# Designing a minibinder for a CENP-V/GFA domain-containing protein

The target is a CENP-V/GFA domain-containing protein from Embryophyta.

Target sequence: MDSELVLHTGGCHCKRVRWQVYAPSSIVAWDCNCSDCSMRRNTHFIVPSERFELLGDSKEFITTYTFGTHTAKHTFCKVCGITSFYIPRSNPDGIAVTLRCVDPGTLTHVEIKCFDGQNWEGSYEQTGIASCSKTTDEDSK

Starting binder sequence: GLSYEEREYLRFRERIFEVLEELRESEEFEDVSDEEYENFRKEVERFFEEKKEELEKLGDDNQKKAELLLKYAKEKGYESLGNKLFAAFMFQ

Folding the sequences together gives this model.
């Protein structure tokens, strides 16, 4: 189950927030239709915090948003607005790494599991368009 | 004190009930009666009682624990409420 850990690097678009993370080269990432995640379209995978390290002066460029019980810490670059990682409610001692913010070349396989949730009302089309299998199949075919 | 596995079990349980309480006050639970909510909450309590040993074996893999909870909720007839709890826990 636990494959060899590989060093991945990544960060925000403007590169003021940069980080490294140890994770397998083959990972499972999660996508969802929740209000904060769907607005950000944050497809992510989870690592223990000891496998994640902010580089350089990155902390100086991070803004944090919290709500509700304030367990999750939604971080983003204060200059370019990208959430390249955040602290998830599910694993407050862990890091949710944004899939598309990982530098190319070190992830060799990604399975995207999309939870589409059921809403009896609202703007469901946005989350249905983000279905994992459609996006993955188009890219790999 | 408590073992690592017991501490992670209790932390996960605490987080799940924290999320469930927050959901009770949310727009997503506006149409959920007090009776339906309490019945679902009792099933979640039963989940933790029945699956304690399995949950302890999962350590800090809270994604697999949440998947187990969702499966259990669906088996008990709470697919909709289970989906909402799962999404709120997993993605916020």
């Amino acid at each position: 189950m636990d494959s060899e850990l590989v060093l991945h690097t990544g960060g925000c678009h403007c590169k003021r927030v940069r980080w490294q993370v140890y994770a397998p080269s083959s990972i499972v990432a999660w996508d969802c239709n929740c209000s904060d995640c769907s607005m950000r379209r944050n497809t992510h995978f989870i690592v223990p915090s000891e496998r994640f390290e902010l580089l350089g002066d990155s902390k100086e460029f991070i803004t944090t948003y919290t709500f509700g019980t304030h367990t999750a810490k939604h971080t983003f670059c204060k200059v370019c607005g990208i959430t390249s990682f955040y602290i998830p409610r599910s694993n407050p001692d862990g890091i949710a790494v944004t899939l598309r913010c990982v530098d190319p070349g070190t992830l060799t396989h990604v399975e995207i599991k999309c939870f589409d949730g059921q809403n009896w009302e609202g703007s469901y089309e946005q989350t249905g368009i983000a279905s994992c299998s459609k996006t993955t199949d188009e890219d790999s075919k | 004190g408590l073992s690592y596995e017991e501490r992670e079990y209790l932390r996960f349980r605490e987080r799940i009930f924290e999320v469930l309480e927050e959901l009770r006050e949310s727009e997503e639970f506006e149409d959920v009666s007090d009776e339906e909510y309490e019945n679902f909450r009792k099933e979640v309590e039963r989940f933790f009682e029945e699956k304690k040993e399995e949950l302890e074996k999962l350590g800090d893999d809270n994604q697999k624990k949440a998947e187990l909870l969702l499966k259990y909720a669906k088996e008990k007839g709470y697919e909709s409420l289970g989906n909402k709890l799962f999404a709120a826990f997993m993605f916020q």

All structures and shifts in binding described here are computer predictions, not experimental observations.

Design 1. Q: What does F89W, in the binder's helix 4, do to the starting design? A: It is predicted to weaken binding sharply. Binder F89 rests against target S90, and with tryptophan the complex cannot be placed reliably. The larger ring may not fit beside this target loop. The starting design remains the running best.

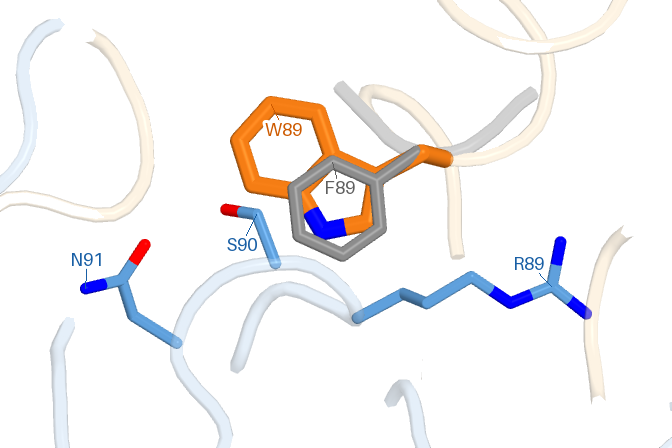
F89W overlaid on the earlier pose near target R89, S90 and N91, with the old side chain gray, the new one orange and target residues blue. Dashes in these pictures mark polar contacts in a single prediction; some don't hold up in repeat predictions, and the text doesn't count them.

Design 2. Q: How does the binder fare with D60S+Q63E, in a loop and helix 3? A: Predicted binding is essentially unchanged. The backbone of binder D60 hydrogen-bonds to target N91, which serine only grazes. Binder Q63 packs against target W30 and hydrogen-bonds to S90 and N91; glutamate keeps the packing and bonds to W30 instead, perhaps compensating. Neither change is kept.

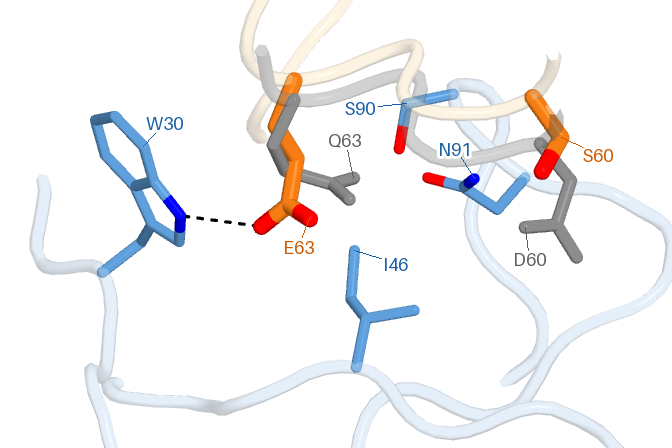
D60S+Q63E with target W30, I46, S90 and N91.

Design 3. Q: What follows from E22L+A87N, in binder helices 1 and 4? A: The pair is predicted to weaken binding greatly. Binder E22 lies against target G68 and forms a salt bridge with R89, while binder A87 just brushes target F115. The variant has no dependable structure to show which change is responsible, and both are dropped.

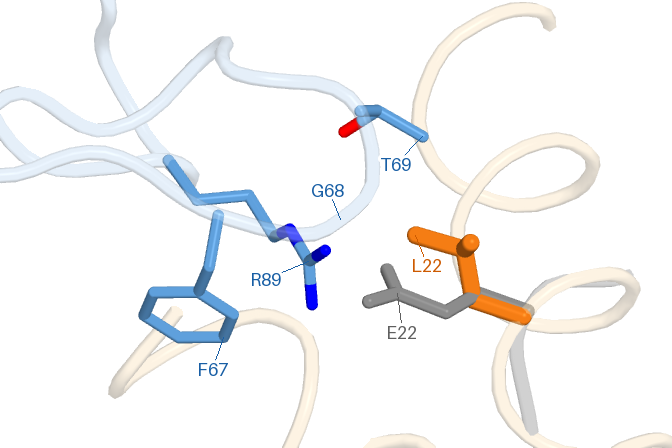
E22L overlaid on the earlier pose near target F67, G68, T69 and R89.

Design 4. Q: What is the effect of R15L in the binder's helix 1? A: This change is predicted to strengthen binding. Both side chains pack against target P92, so the contacts alone do not explain the gain. Leucine plausibly suits the nonpolar proline ring better than a long, charged arginine. This becomes the running best.

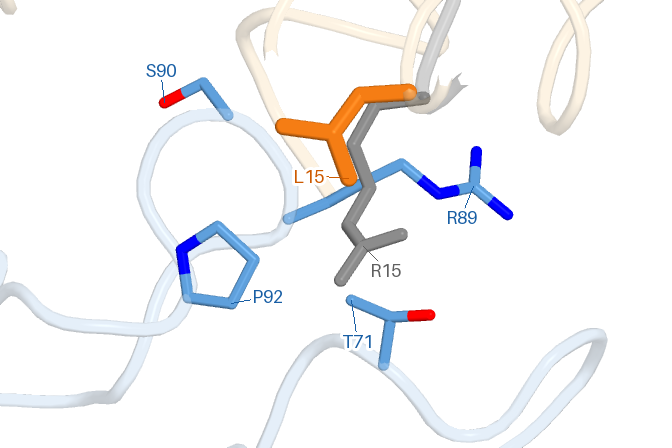
R15L with target T71, R89, S90 and P92.

Design 5. Q: What happens on adding V19A+K74L, in binder helices 1 and 3? A: Predicted binding strengthens. Alanine keeps valine's contact with target R89. Binder K74 hardly reaches target Q118 and N119, whereas leucine settles against W120 and T127. Binder E67, L70 and F86 also gain packing with target I129, T127 and W30, respectively. Broader nonpolar contact may explain the result, though the changes are not tested separately. Both enter the running best.

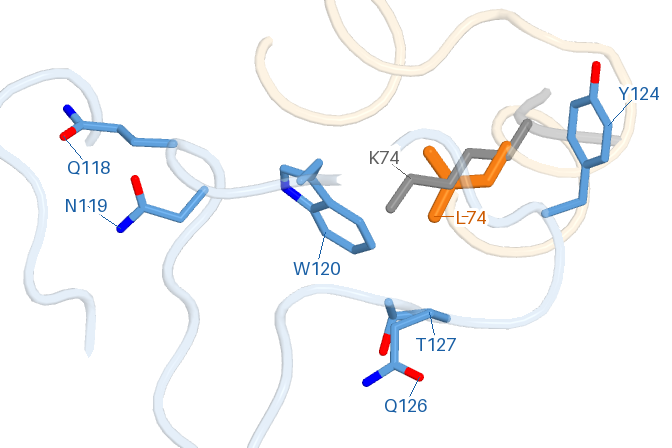
K74L with target Q118, N119, W120, Y124 and T127.

Design 6. Q: How does Q63F, in the binder's helix 3, compare with the running best? A: It is predicted to weaken binding substantially. Phenylalanine packs against target W30, I46 and S90 but cannot make glutamine's hydrogen bonds to S90 and N91. Binder F86 also loses touch with target W30. Since glutamate is tolerated in design 2, the site seems to need a slimmer, hydrogen-bonding side chain. Q63 stays.

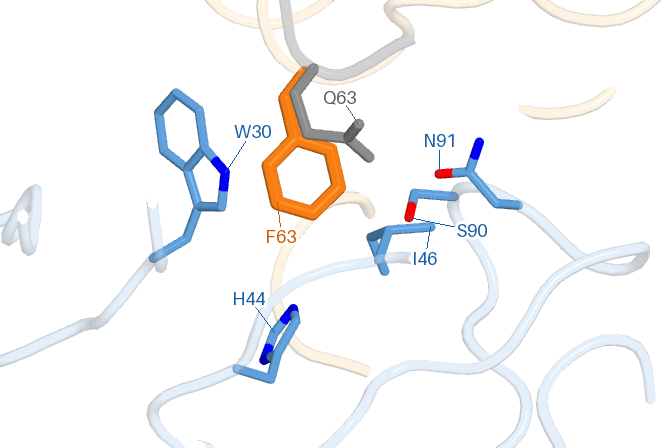
Q63F with target W30, H44, I46, S90 and N91.

Design 7. Q: What does F89W do in helix 4 of the current running best? A: Again, predicted binding weakens drastically. Binder F89 packs against target S90, and the tryptophan version gives no trustworthy arrangement. The same result in two backgrounds suggests limited room here, so F89 stays.

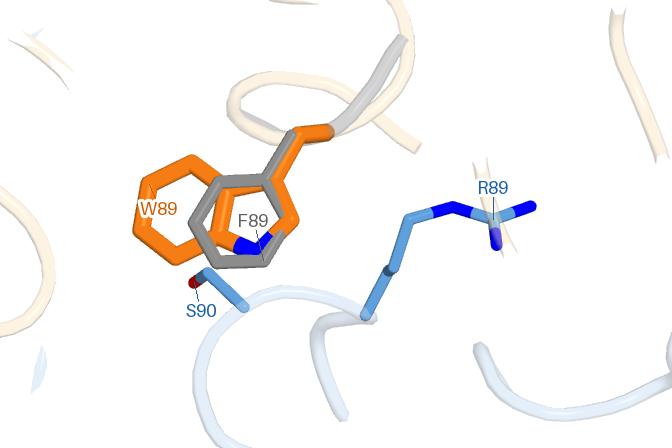
F89W with target R89 and S90.

Design 8. Q: What comes of A19E+Q92Y, in helix 1 and at the binder's C-terminus? A: Together they are predicted to weaken binding severely. Glutamate adds a salt bridge to alanine's packing with target R89. Tyrosine keeps contact with target F67 and reaches C37 and H74, but loses glutamine's hydrogen bonds to R89. Binder E18 and A88 also lose hydrogen bonds to target T71 and R89, respectively. The salt bridge apparently cannot offset this disruption, and neither change is kept.

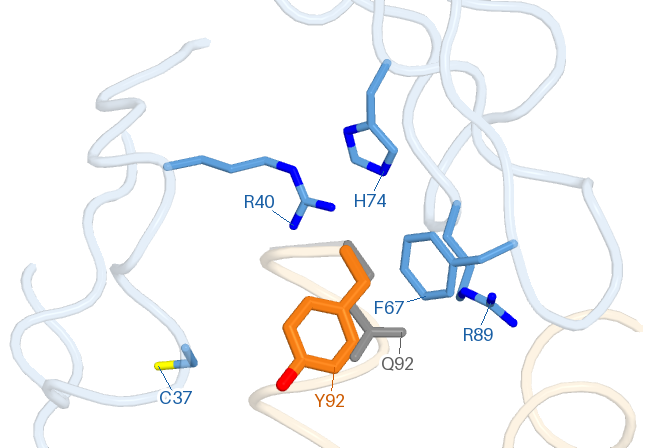
Q92Y with target C37, F67, H74 and R89.

Design 9. Q: Where does L15V+L74E, in binder helices 1 and 3, leave the design? A: Binding is predicted to weaken considerably. Valine touches target R89 instead of leucine's partner, P92. Glutamate makes no lasting contact where binder L74 packs against target W120 and T127. Binder F86 and F91 pick up target W120, but binder Q63 and E67 lose contacts. Either substitution could be costly, and both leucines stay.

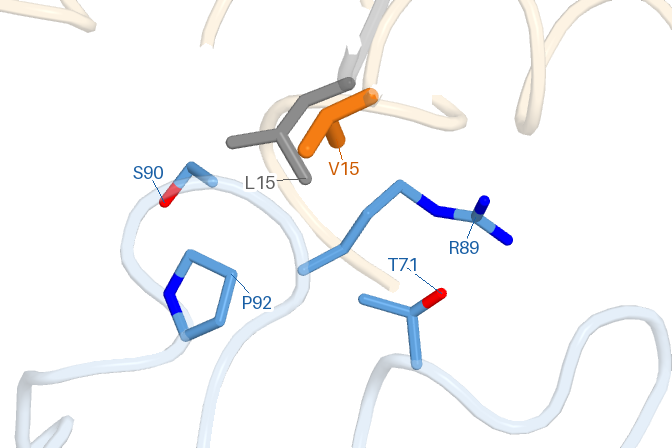
L15V with target T71, R89, S90 and P92.

Design 10. Q: What does Q92N do at the binder's C-terminus? A: It leaves predicted binding about level. Asparagine retains the packing with target F67 and the backbone hydrogen bond with R89, but lacks glutamine's additional bond to R89. Binder F89 gains contact with that arginine. The backbone bond may matter more than side-chain length here. The running best keeps Q92.

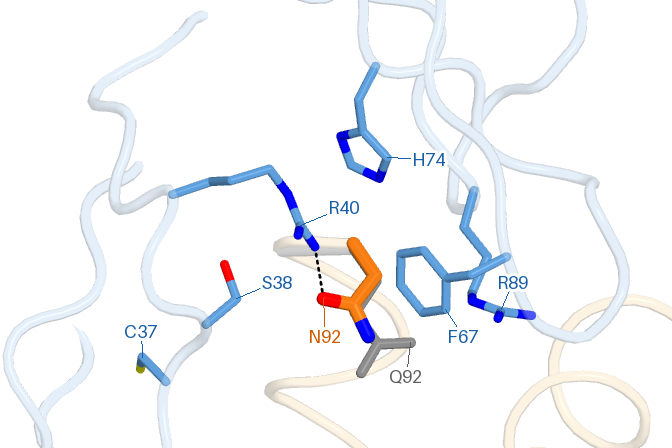
Q92N with target C37, F67, H74 and R89.

Design 11. Q: How does N62Q+N83F, in binder helices 3 and 4, turn out? A: The combination is predicted to weaken binding heavily. Glutamine preserves asparagine's hydrogen bond to the target S90 backbone. Phenylalanine packs against target F115, G117 and W120 but gives up binder N83's bond to the G117 backbone. Binder Q63 loses its bonds to target S90 and N91, and binder E79 nears the like-charged target E121. The extra packing seems a poor trade for these polar contacts. Both changes are discarded.

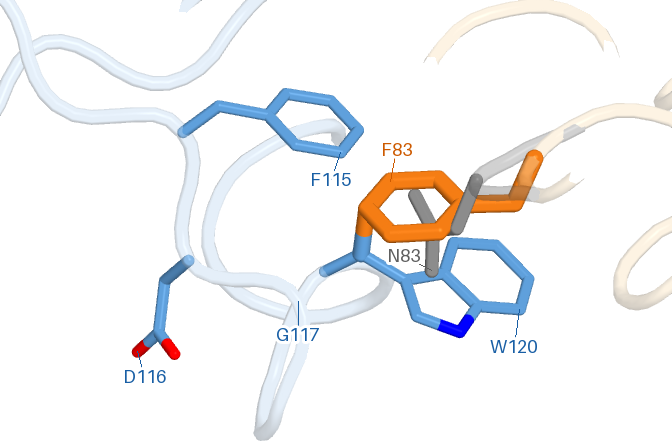
N83F with target F115, D116, G117 and W120.

Design 12. Q: What is the result of E22L+E28Y, in the binder's helix 1 and a loop? A: Predicted binding hardly moves. Leucine loses the salt bridge with target R89 and only skims F67, G68 and T69. Tyrosine makes no stable contact but removes binder E28's negative charge from near target D36, which may balance the loss. This hints that A87N is the trouble in design 3, although the backgrounds differ. Neither change is adopted.

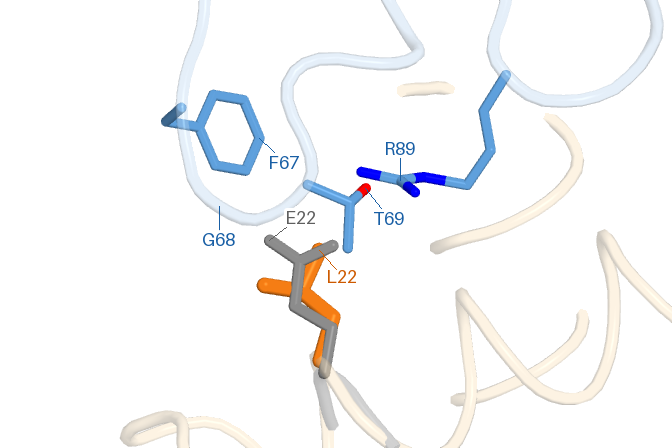
E22L with target F67, G68, T69 and R89.

Design 13. Q: What about N62S+M90F, in binder helices 3 and 4? A: These changes are predicted to weaken binding. Serine keeps the hydrogen bond to the target S90 backbone, phenylalanine keeps methionine's packing with target W30, and both now pack against S90. However, binder Q63 loses its bonds to target S90 and N91, and binder E67 leaves W30. Disturbing these neighbors may be the cost. The running best stands.

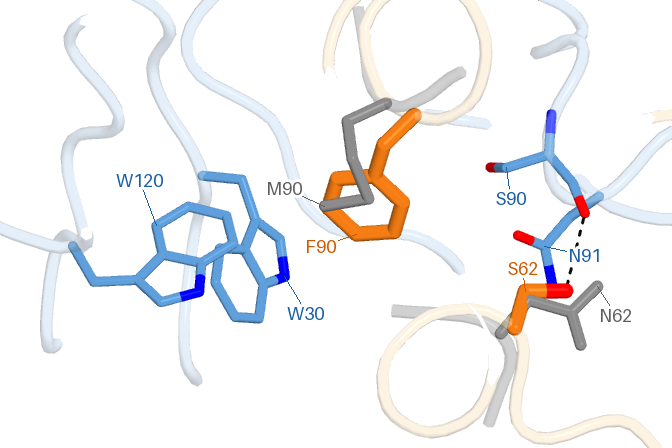
N62S+M90F with target W30, S90, N91 and W120.

Design 14. Q: What does L15F do in the binder's helix 1? A: Predicted binding weakens. Phenylalanine packs against target P92 as leucine does, and binder R11 gains a salt bridge with target D93, so the contacts do not account for the decline. A rigid aromatic ring may fit less well. L15 stays.

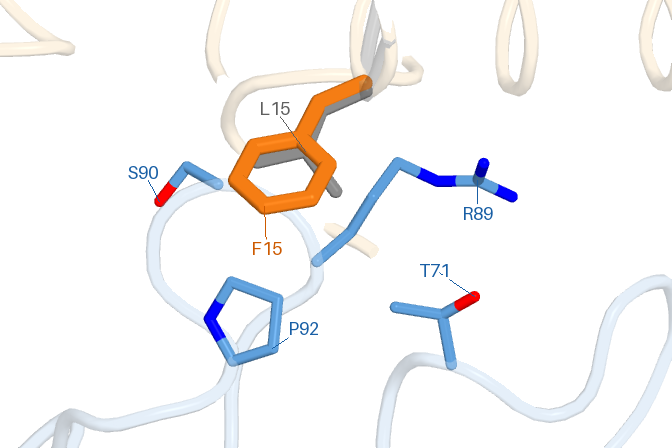
L15F with target T71, R89, S90 and P92.

Design 15. Q: How does the binder respond to E22Y+E79R, in helices 1 and 4? A: The pair is predicted to strengthen binding. Tyrosine trades the salt bridge with target R89 and contact with T69 for packing against F67, while staying on G68. Arginine keeps binder E79's contact with target W120 and adds hydrogen bonds to the backbone of S123 and Q126. Aromatic packing and a positive charge near an acidic target loop could each help. Both join the running best.

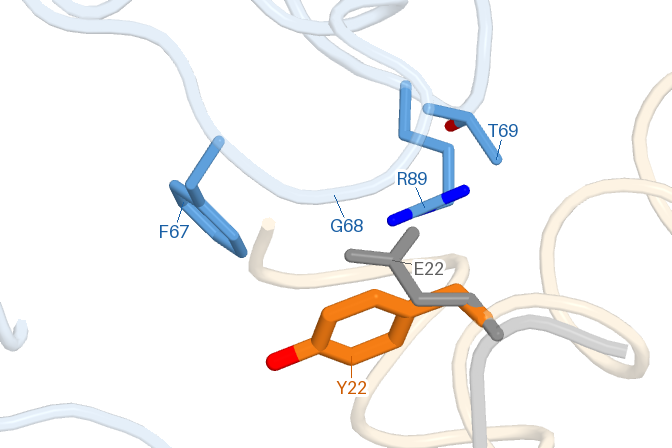
E22Y with target F67, G68, T69 and R89.

Design 16. Q: What is the effect of R79K in the binder's helix 4? A: Binding is predicted to stay much the same. Lysine still packs against target W120 but lacks arginine's bonds to S123 and Q126, and binder K71 leaves target T127. Those bonds therefore seem dispensable; any benefit here may come from the shared positive charge. R79 is retained.

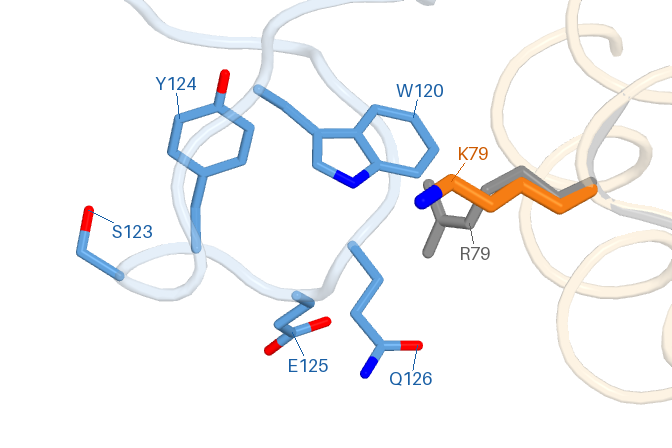
R79K with target W120, S123, Y124, E125 and Q126.

Design 17. Q: What happens with E75M in the binder's helix 3? A: It makes no appreciable difference to predicted binding. Glutamate and methionine both lie against target Y124, suggesting that this contact does not depend on charge. Binder N83 loses its packing with target G117. E75 stays.

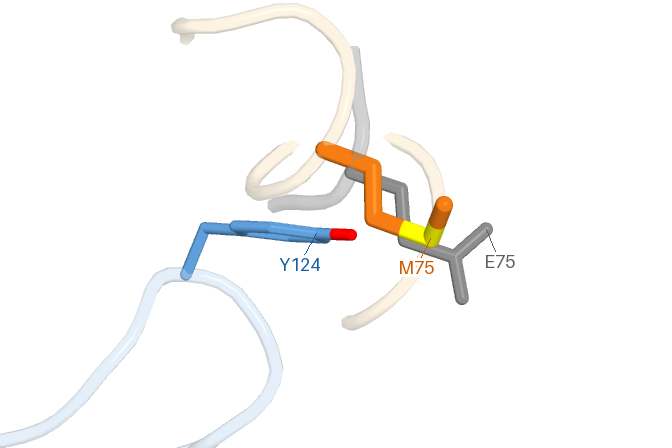
E75M with target Y124.

Design 18. Q: How does L15Y, in the binder's helix 1, fare? A: It is predicted to weaken binding dramatically. Tyrosine still packs against target P92. Binder R11 gains a salt bridge with target D93 and binder N83 reaches target W120, but binder E67 and N83 lose packing with target I129 and G117, respectively. These shifts do not clearly explain so large a drop; the ring and its hydroxyl may be hard to accommodate. L15 stays.

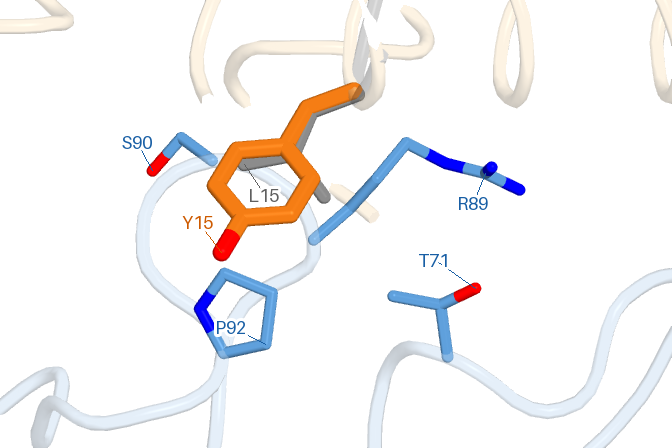
L15Y with target T71, R89, S90 and P92.

Design 15 is the best overall. It carries R15L+V19A+E22Y+K74L+E79R and is predicted to bind far more strongly than the start, with a confidently modelled interface.

Final binder sequence: GLSYEEREYLRFRELIFEALEYLRESEEFEDVSDEEYENFRKEVERFFEEKKEELEKLGDDNQKKAELLLKYALEKGYRSLGNKLFAAFMFQ

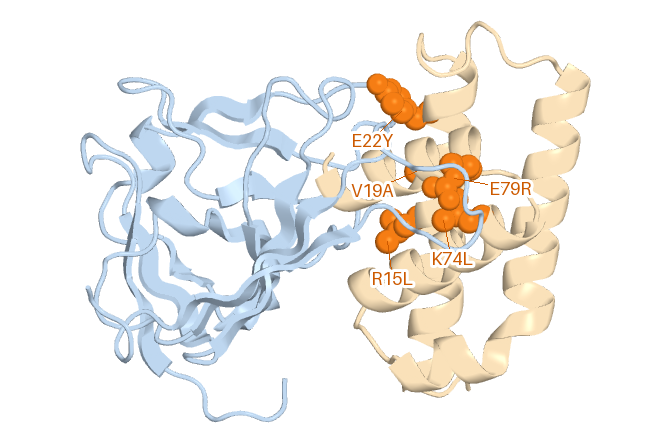
The final complex, with the target pale blue, the binder pale orange and side chains that differ from the start as orange spheres.

What does this target want from a binder? The predictions favor a nonpolar core, with binder F86, M90 and F91 on target W30 and binder L70, F86 and F91 on target F115. Along the target loop from R89 to P92, they favor leucine at binder position 15, phenylalanine at 89 and a hydrogen-bonding side chain at 63, with N62 bonding to the target backbone. Either glutamine or asparagine serves at binder position 92.

At the edges, the favored binder residues are L74 by target T127, polar N83 by G117, small A19 by R89, Y22 by F67 and a positive residue at 79 by W120, though the evidence for these comes mostly from paired changes. The predictions argue against aromatic rings at binder positions 15 and 63, tryptophan at 89, and added bulk that comes at the expense of hydrogen bonds to target R89, S90 and N91.